The starting design is an 86-residue minibinder that lays its third helix across strands and loops of a YdhG-like domain-containing protein, with its second helix lending support.

Target sequence: MKAMNKNSQVDEYLAKLAHPMTAEIEKVREIILSAHPGIEETIKWNSPTFLYKGNMASYFMNAKKHVSLMFHKGAFIRDKSGLLEGDGKEGRVAKFVTIDEIMHRKQDLENIVIEWVRMQDKK

Starting binder: SAFERAMQEERAEFDAYIEALKAYLPESDLQQIKDEFQKAKDAGDLEEVKSNVEFVEGFLKHLREDAEANAAEAKRTGLPPKPVNQ

This is the structural model for those sequences.
């Protein structure tokens, strides 16, 4: 298990923050980075952020009772699973509470990431 | 130009969201968010500017939802509501 494009800046950020849901945040992070080798990560807006030919998704780190991952252009991502929620202009949010839920929704999250990659590759 | 109008519109939206976020975030957090917007603006990168606006829109909505959930829990449990962002 490896070959993920982990960025030490994100590792350091998560270690210093000591978020109560760090395990859940790390599991979501692992799934996303493993979904496609071109996915990169950084810190933007004081939040871990995933990129593939543009900003893809960012955590909202202030939530203490759930993991919220906002897809910046989620309104345009074809999502059959209903994982992406919200009524923002272009942003949509995926929410998770437990490791079990994250693992149950793993395929749905991977499909969303791959659809973003396909959209960006068509540009 | 259409580009300049688009940039002005995004800046206006961003500034409005930042003003609303002051109710939830200390200035040090707001400054980090403002710095990202300024970098995008200085680069003339409209798509990056739009990503900044989408982030602050979503973040504000998220913080408001957390405040509502905390208030609802306090009413159900009889305890004072927790401040947002705790």
């Amino acid at each position: 298990m490896k070959a993920m494009n982990k960025n030490s800046q994100v590792d350091e950020y998560l270690a210093k923050l000591a978020h109560p849901m760090t395990a859940e945040i790390e599991k979501v992070r692992e799934i996303i980075l493993s979904a496609h080798p071109g996915i990169e990560e950084t810190i933007k807006w004081n939040s871990p952020t995933f990129l593939y030919k543009g900003n893809m998704a960012s955590y909202f780190m202030n939530a203490k009772k759930h993991v919220s991952l906002m897809f910046h252009k989620g309104a345009f991502i074809r999502d059959k699973s209903g994982l992406l929620e919200g009524d923002g202009k272009e942003g949509r949010v995926a929410k998770f509470v437990t490791i079990d839920e994250i693992m149950h929704r793993k395929q749905d999250l991977e499909n969303i990431v791959i659809e973003w990659v396909r959209m960006q590759d068509k540009k | 130009s259409a580009f300049e109008r688009a940039m002005q519109e995004e800046r206006a939206e961003f500034d409005a969201y930042i003003e609303a976020l002051k109710a939830y975030l200390p200035e040090s957090d707001l400054q980090q968010i403002k710095d990202e917007f300024q970098k995008a603006k200085d680069a003339g990168d409209l798509e990056e500017v739009k990503s900044n606006v989408e982030f602050v829109e979503g973040f504000l909505k998220h913080l408001r939802e957390d405040a509502e959930a905390n208030a609802a829990e306090a009413k159900r449990t009889g305890l004072p509501p927790k401040p947002v962002n705790q």

Binder F55 sits among the target's W45, S58, F60, M70 and H72. Around it, binder E13, E48, K61 and E65 form salt bridges with target K89, K44, D87 and K95, respectively. All structures and effects here come from computational prediction rather than measurement. Each mutant of the binder is compared with the incumbent, the best design so far.

## Q86D

Q: The binder's last residue, Q86, only grazes target K64. What does aspartate do there?

A: The prediction hardly moves, and the incumbent stays. D86 finds no lasting partner, probably because the chain end is mobile.

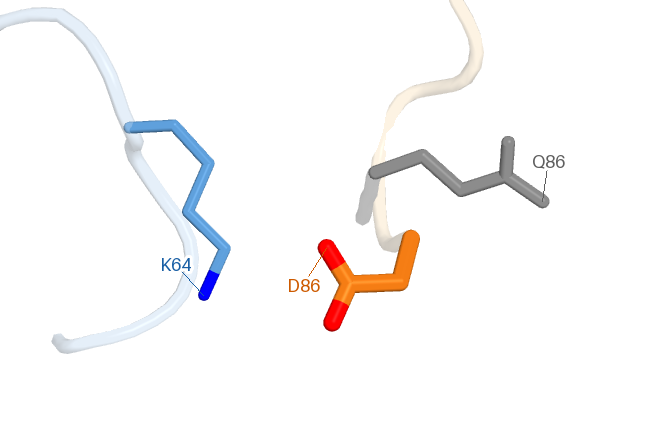
Q86D near target K64, with the old side chain gray, the new one orange and the target's residues blue. Dashes in these pictures mark polar contacts in a single prediction; the text counts only contacts that most of the models share.

## E48T

Q: E48, in helix 3, pairs with target K44 and hydrogen-bonds to target N55. How does threonine fare?

A: It brings a large predicted loss. T48 merely brushes N55, and seems to lack both the reach and the charge for these partners.

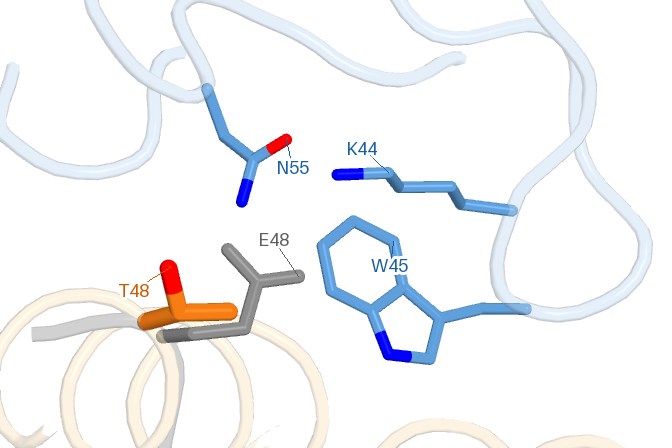
E48T with target K44, W45 and N55.

## F59L

Q: F59, also in helix 3, rests against target F60 and N62. What happens with leucine?

A: The predicted result is a tie, so F59 stays. L59 still contacts F60, suggesting that an aromatic ring is dispensable here.

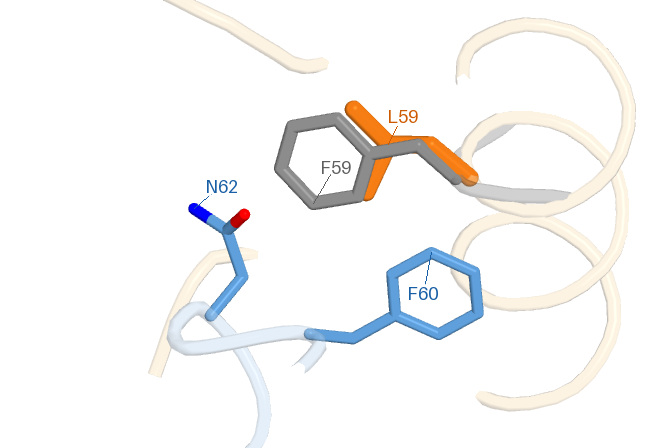
F59L with target F60 and N62.

## F59V

Q: What if valine takes that same place against target F60 and N62?

A: A loss is predicted. V59 reaches only F60, while binder E36 and L63 lose their packing against target K44 and N62, respectively. A short, beta-branched side chain may sit poorly in this helix.

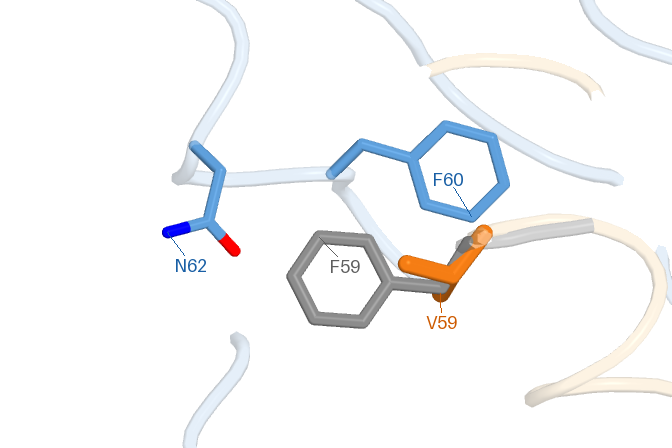
F59V with target F60 and N62.

## N85H

Q: N85, in the binder's tail, leans on target N62. Does histidine alter the prediction?

A: Not appreciably, and N85 remains. H85 has no persistent contact, so the original one probably contributes little.

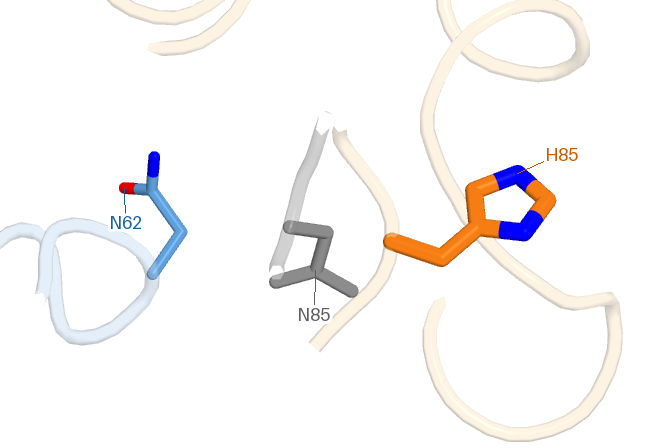
N85H beside target N62.

## E54W

Q: E54, in helix 3, lies against target E90, close to its like charge. What does tryptophan bring?

A: It gives a predicted loss. W54 packs against target K73 and E90, and its bulk may cost more than removing the repulsion saves.

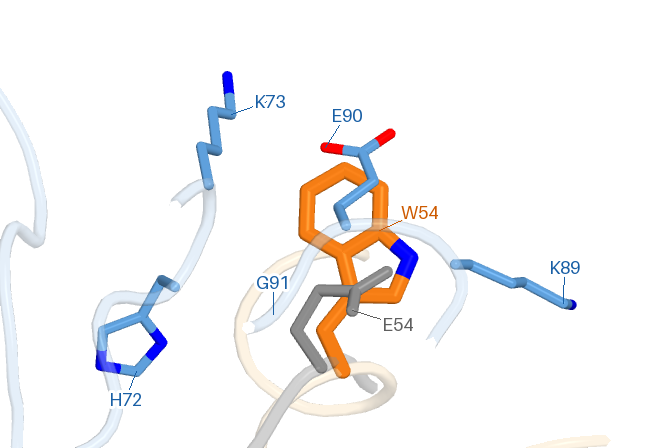
E54W among target H72, K73, K89, E90 and G91.

## E36A

Q: E36, in helix 2, lies along target K44 and W45. What follows from trimming it to alanine?

A: A predicted loss follows. A36 scarcely reaches W45, so the longer side chain appears to supply useful packing.

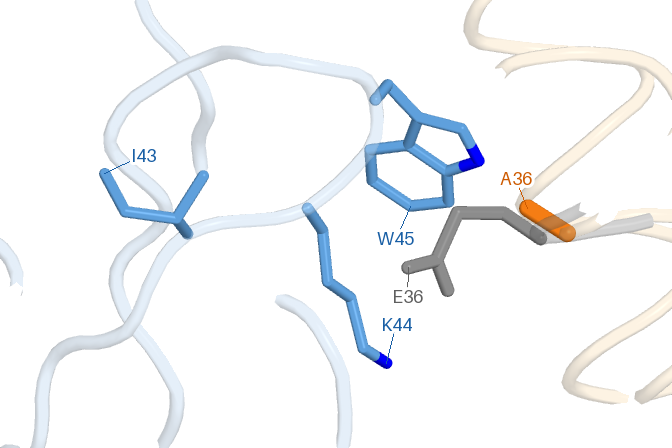
E36A with target I43, K44 and W45.

## K61M

Q: Binder K61, in helix 3, forms a salt bridge with target D87. How does methionine compare?

A: The two are predicted to be level, and lysine stays. The methionine only skims target G88, while the backbone of binder V84 gains a hydrogen bond to target N62. That may compensate, or the bridge may be worth little.

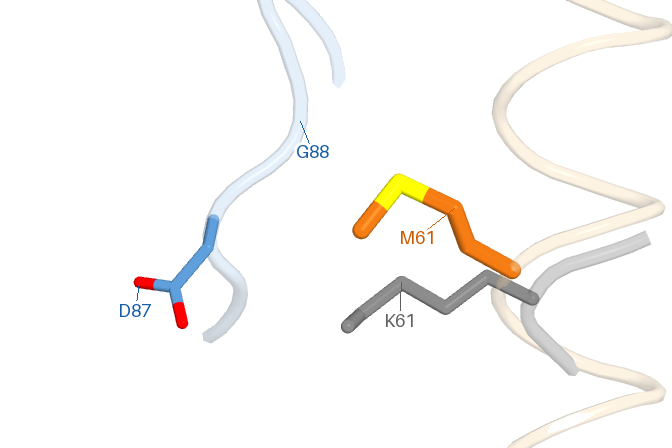
K61M with target D87 and G88.

## S51R

Q: S51, in helix 3, nestles against target N55 and hydrogen-bonds to it. What is the effect of arginine?

A: The predicted loss is large. R51 makes only glancing contact with target W45 and N55, and binder E48 loses its own bond to N55. Arginine is likely too big for this polar network.

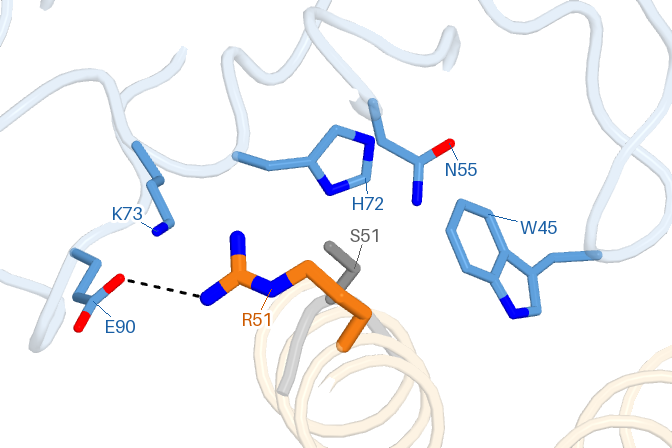
S51R among target W45, N55, H72, K73 and E90.

## F59K

Q: The incumbent still has F59 against target F60 and N62. How does lysine do?

A: It yields a predicted gain, and this mutant becomes the incumbent. K59 keeps the F60 contact and hydrogen-bonds to N62. Its hydrocarbon stem plausibly suits the ring while its amine serves the polar neighbour.

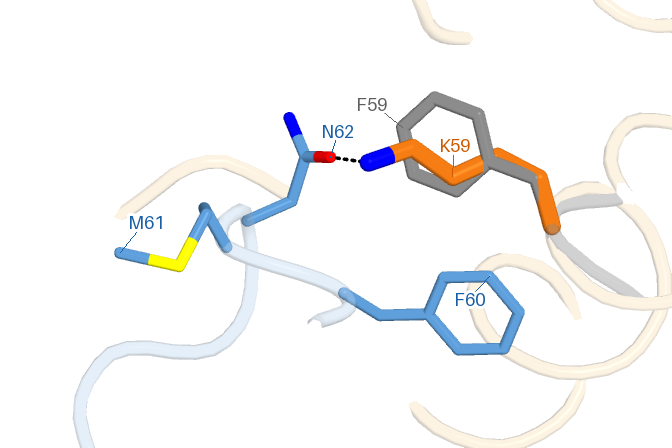
F59K with target F60, M61 and N62.

## K59T

Q: With K59 touching target F60 and bonding to target N62, what does threonine change?

A: The mutant shows a predicted loss. T59 hardly meets F60, and binder D29, I33 and E36 lose contacts with target N46, W45 and K44, respectively. As with valine, a short, branched side chain may unsettle how the binder sits.

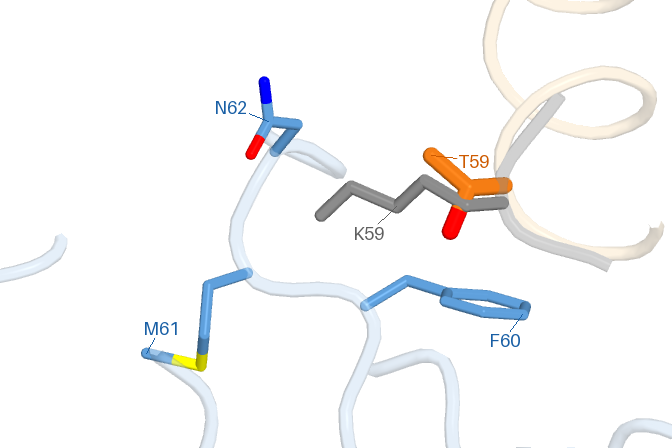
K59T with target F60, M61 and N62.

## K59H

Q: And if histidine replaces the lysine beside target F60 and N62?

A: This too is a predicted loss. H59 keeps both interactions, so the local contacts do not explain it. Elsewhere, binder E13 and E47 lose salt bridges to target K89 and K73, and binder S51 stops packing against target N55, hinting at a shifted fit.

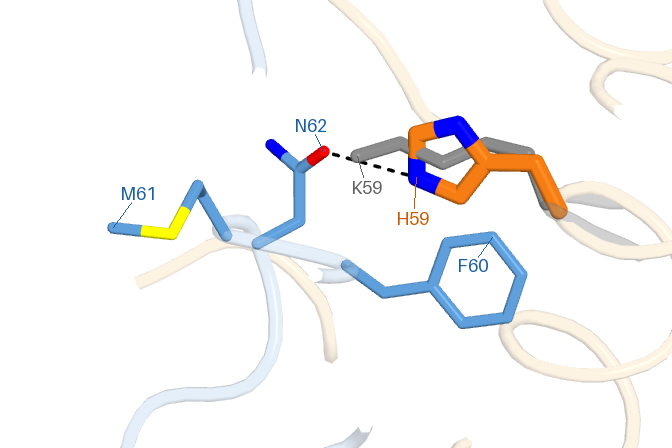
K59H with target F60, M61 and N62.

## Q32I

Q: Q32, in helix 2, touches target N46. What comes of isoleucine?

A: A gain is predicted, and Q32I joins F59K in the incumbent. I32 contacts target W45 as well as N46, and binder H62 now meets target N62. Nonpolar packing against the tryptophan is the likely benefit.

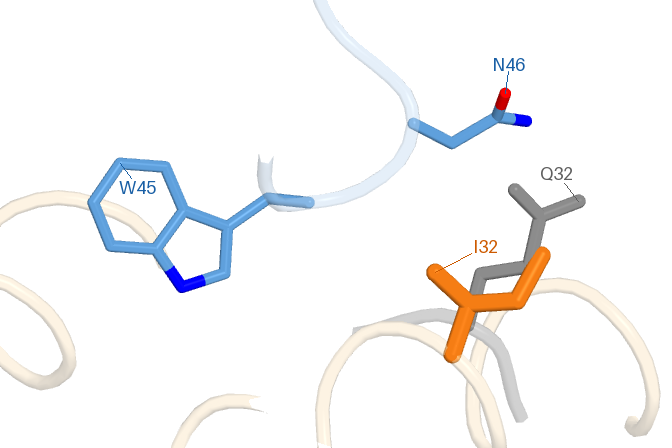
Q32I with target W45 and N46.

## E65K

Q: Binder E65, in helix 3, pairs with target K95. What does reversing its charge do?

A: It produces a predicted loss. The new lysine has no stable partner, and the broken salt bridge is the probable cause. Binder D66 gains a hydrogen bond to target H66, but binder E10 loses a bridge to target K89, and binder S51 loses contacts with target N55 and H72.

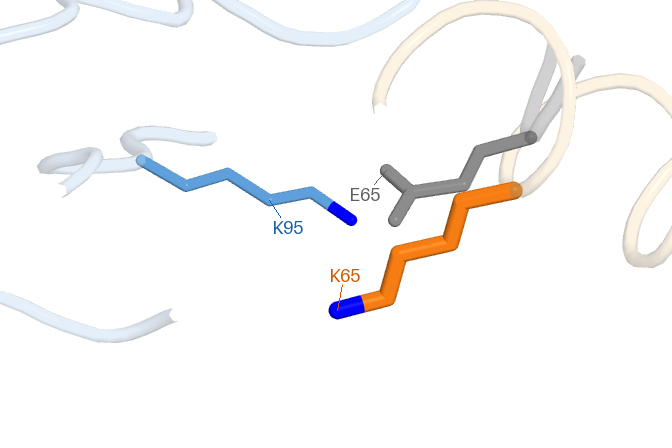
E65K with target K95.

## E54T

Q: In the incumbent, E54 hydrogen-bonds to the backbone of target E90 and G91, still near the charge of E90. How does threonine compare?

A: The prediction is essentially unchanged, so the incumbent stands. T54 packs against target M70 and H72, and binder E73 gains a salt bridge to target K65. The new contacts and eased repulsion may just balance the lost bonds.

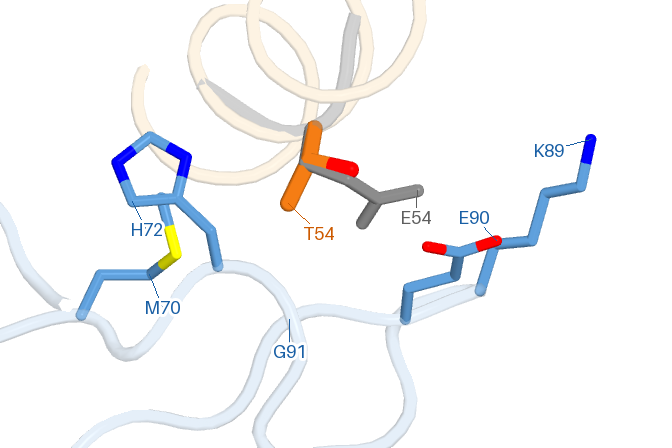
E54T among target M70, H72, K89, E90 and G91.

## E54T/D66L

Q: Binder D66, in helix 3, touches target A63. What if it becomes leucine while E54, beside target E90 and G91, becomes threonine?

A: The pair gives a predicted gain, and both substitutions enter the incumbent. T54 again meets target M70 and H72, while L66 covers target N62 and A63. Binder E73 bridges to target K65 and the binder's V84 backbone bonds to target N62, though binder H62 loses packing against A63. Since E54T alone is neutral, leucine's added packing probably makes the difference, but whether it needs T54 is untested.

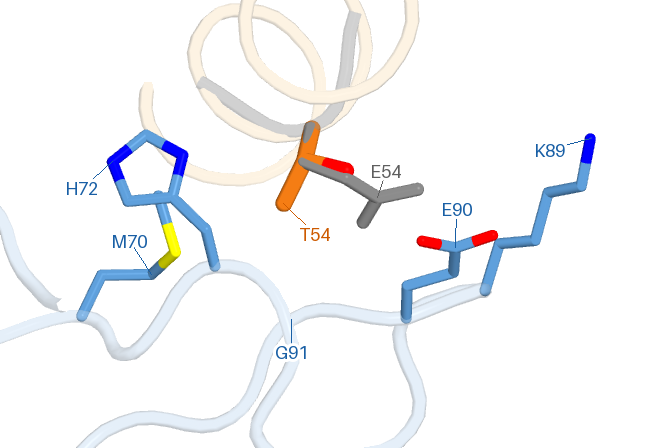
E54T in the double mutant, with target M70, H72, K89, E90 and G91.

## E10M/G58A

Q: E10, in helix 1, grazes target K89, and G58, in helix 3, grazes target F60. What do methionine and alanine do in their places?

A: Together they leave the prediction about even, and neither is kept. M10 has no regular contact, while A58 packs against target F60 and M70. Binder S51, E57 and H62 each lose a contact, possibly offsetting that packing, but the two substitutions' effects cannot be separated.

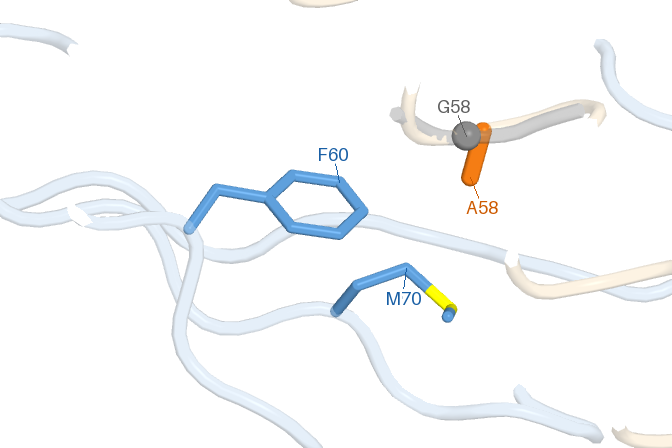
G58A with target F60 and M70.

## What the target wants

The best design is Q32I/E54T/F59K/D66L, a large predicted gain over the start, with a confidently modelled interface.

Final binder: SAFERAMQEERAEFDAYIEALKAYLPESDLQIIKDEFQKAKDAGDLEEVKSNVTFVEGKLKHLRELAEANAAEAKRTGLPPKPVNQ

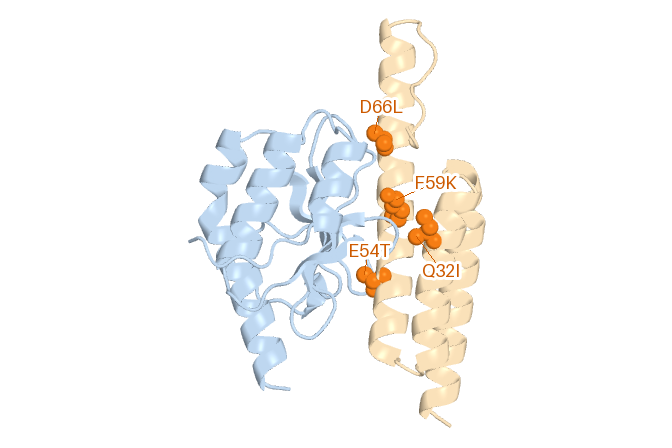
The final complex, with the target pale blue, the binder pale orange and side chains that differ from the start as orange spheres.

The predictions most strongly favor keeping glutamate at binder position 48 and a small hydrogen-bonding serine at 51, facing target K44 and N55. They also favor E36 along target K44 and W45, and an acidic residue at 65 opposite target K95. Binder F55 fills the centre of the modelled interface and N52 bonds to target W45, though neither is varied.

Around this core, the predictions prefer nonpolar isoleucine at 32 against target W45, lysine at 59 spanning target F60 and N62, and leucine at 66, in company with T54, over target N62 and A63. They argue against bulky residues at 51 and 54, shortening 36 or 48, beta-branched residues at 59 and a positive charge at 65. Binder positions 61, 85 and 86 appear indifferent to the substitutions tried.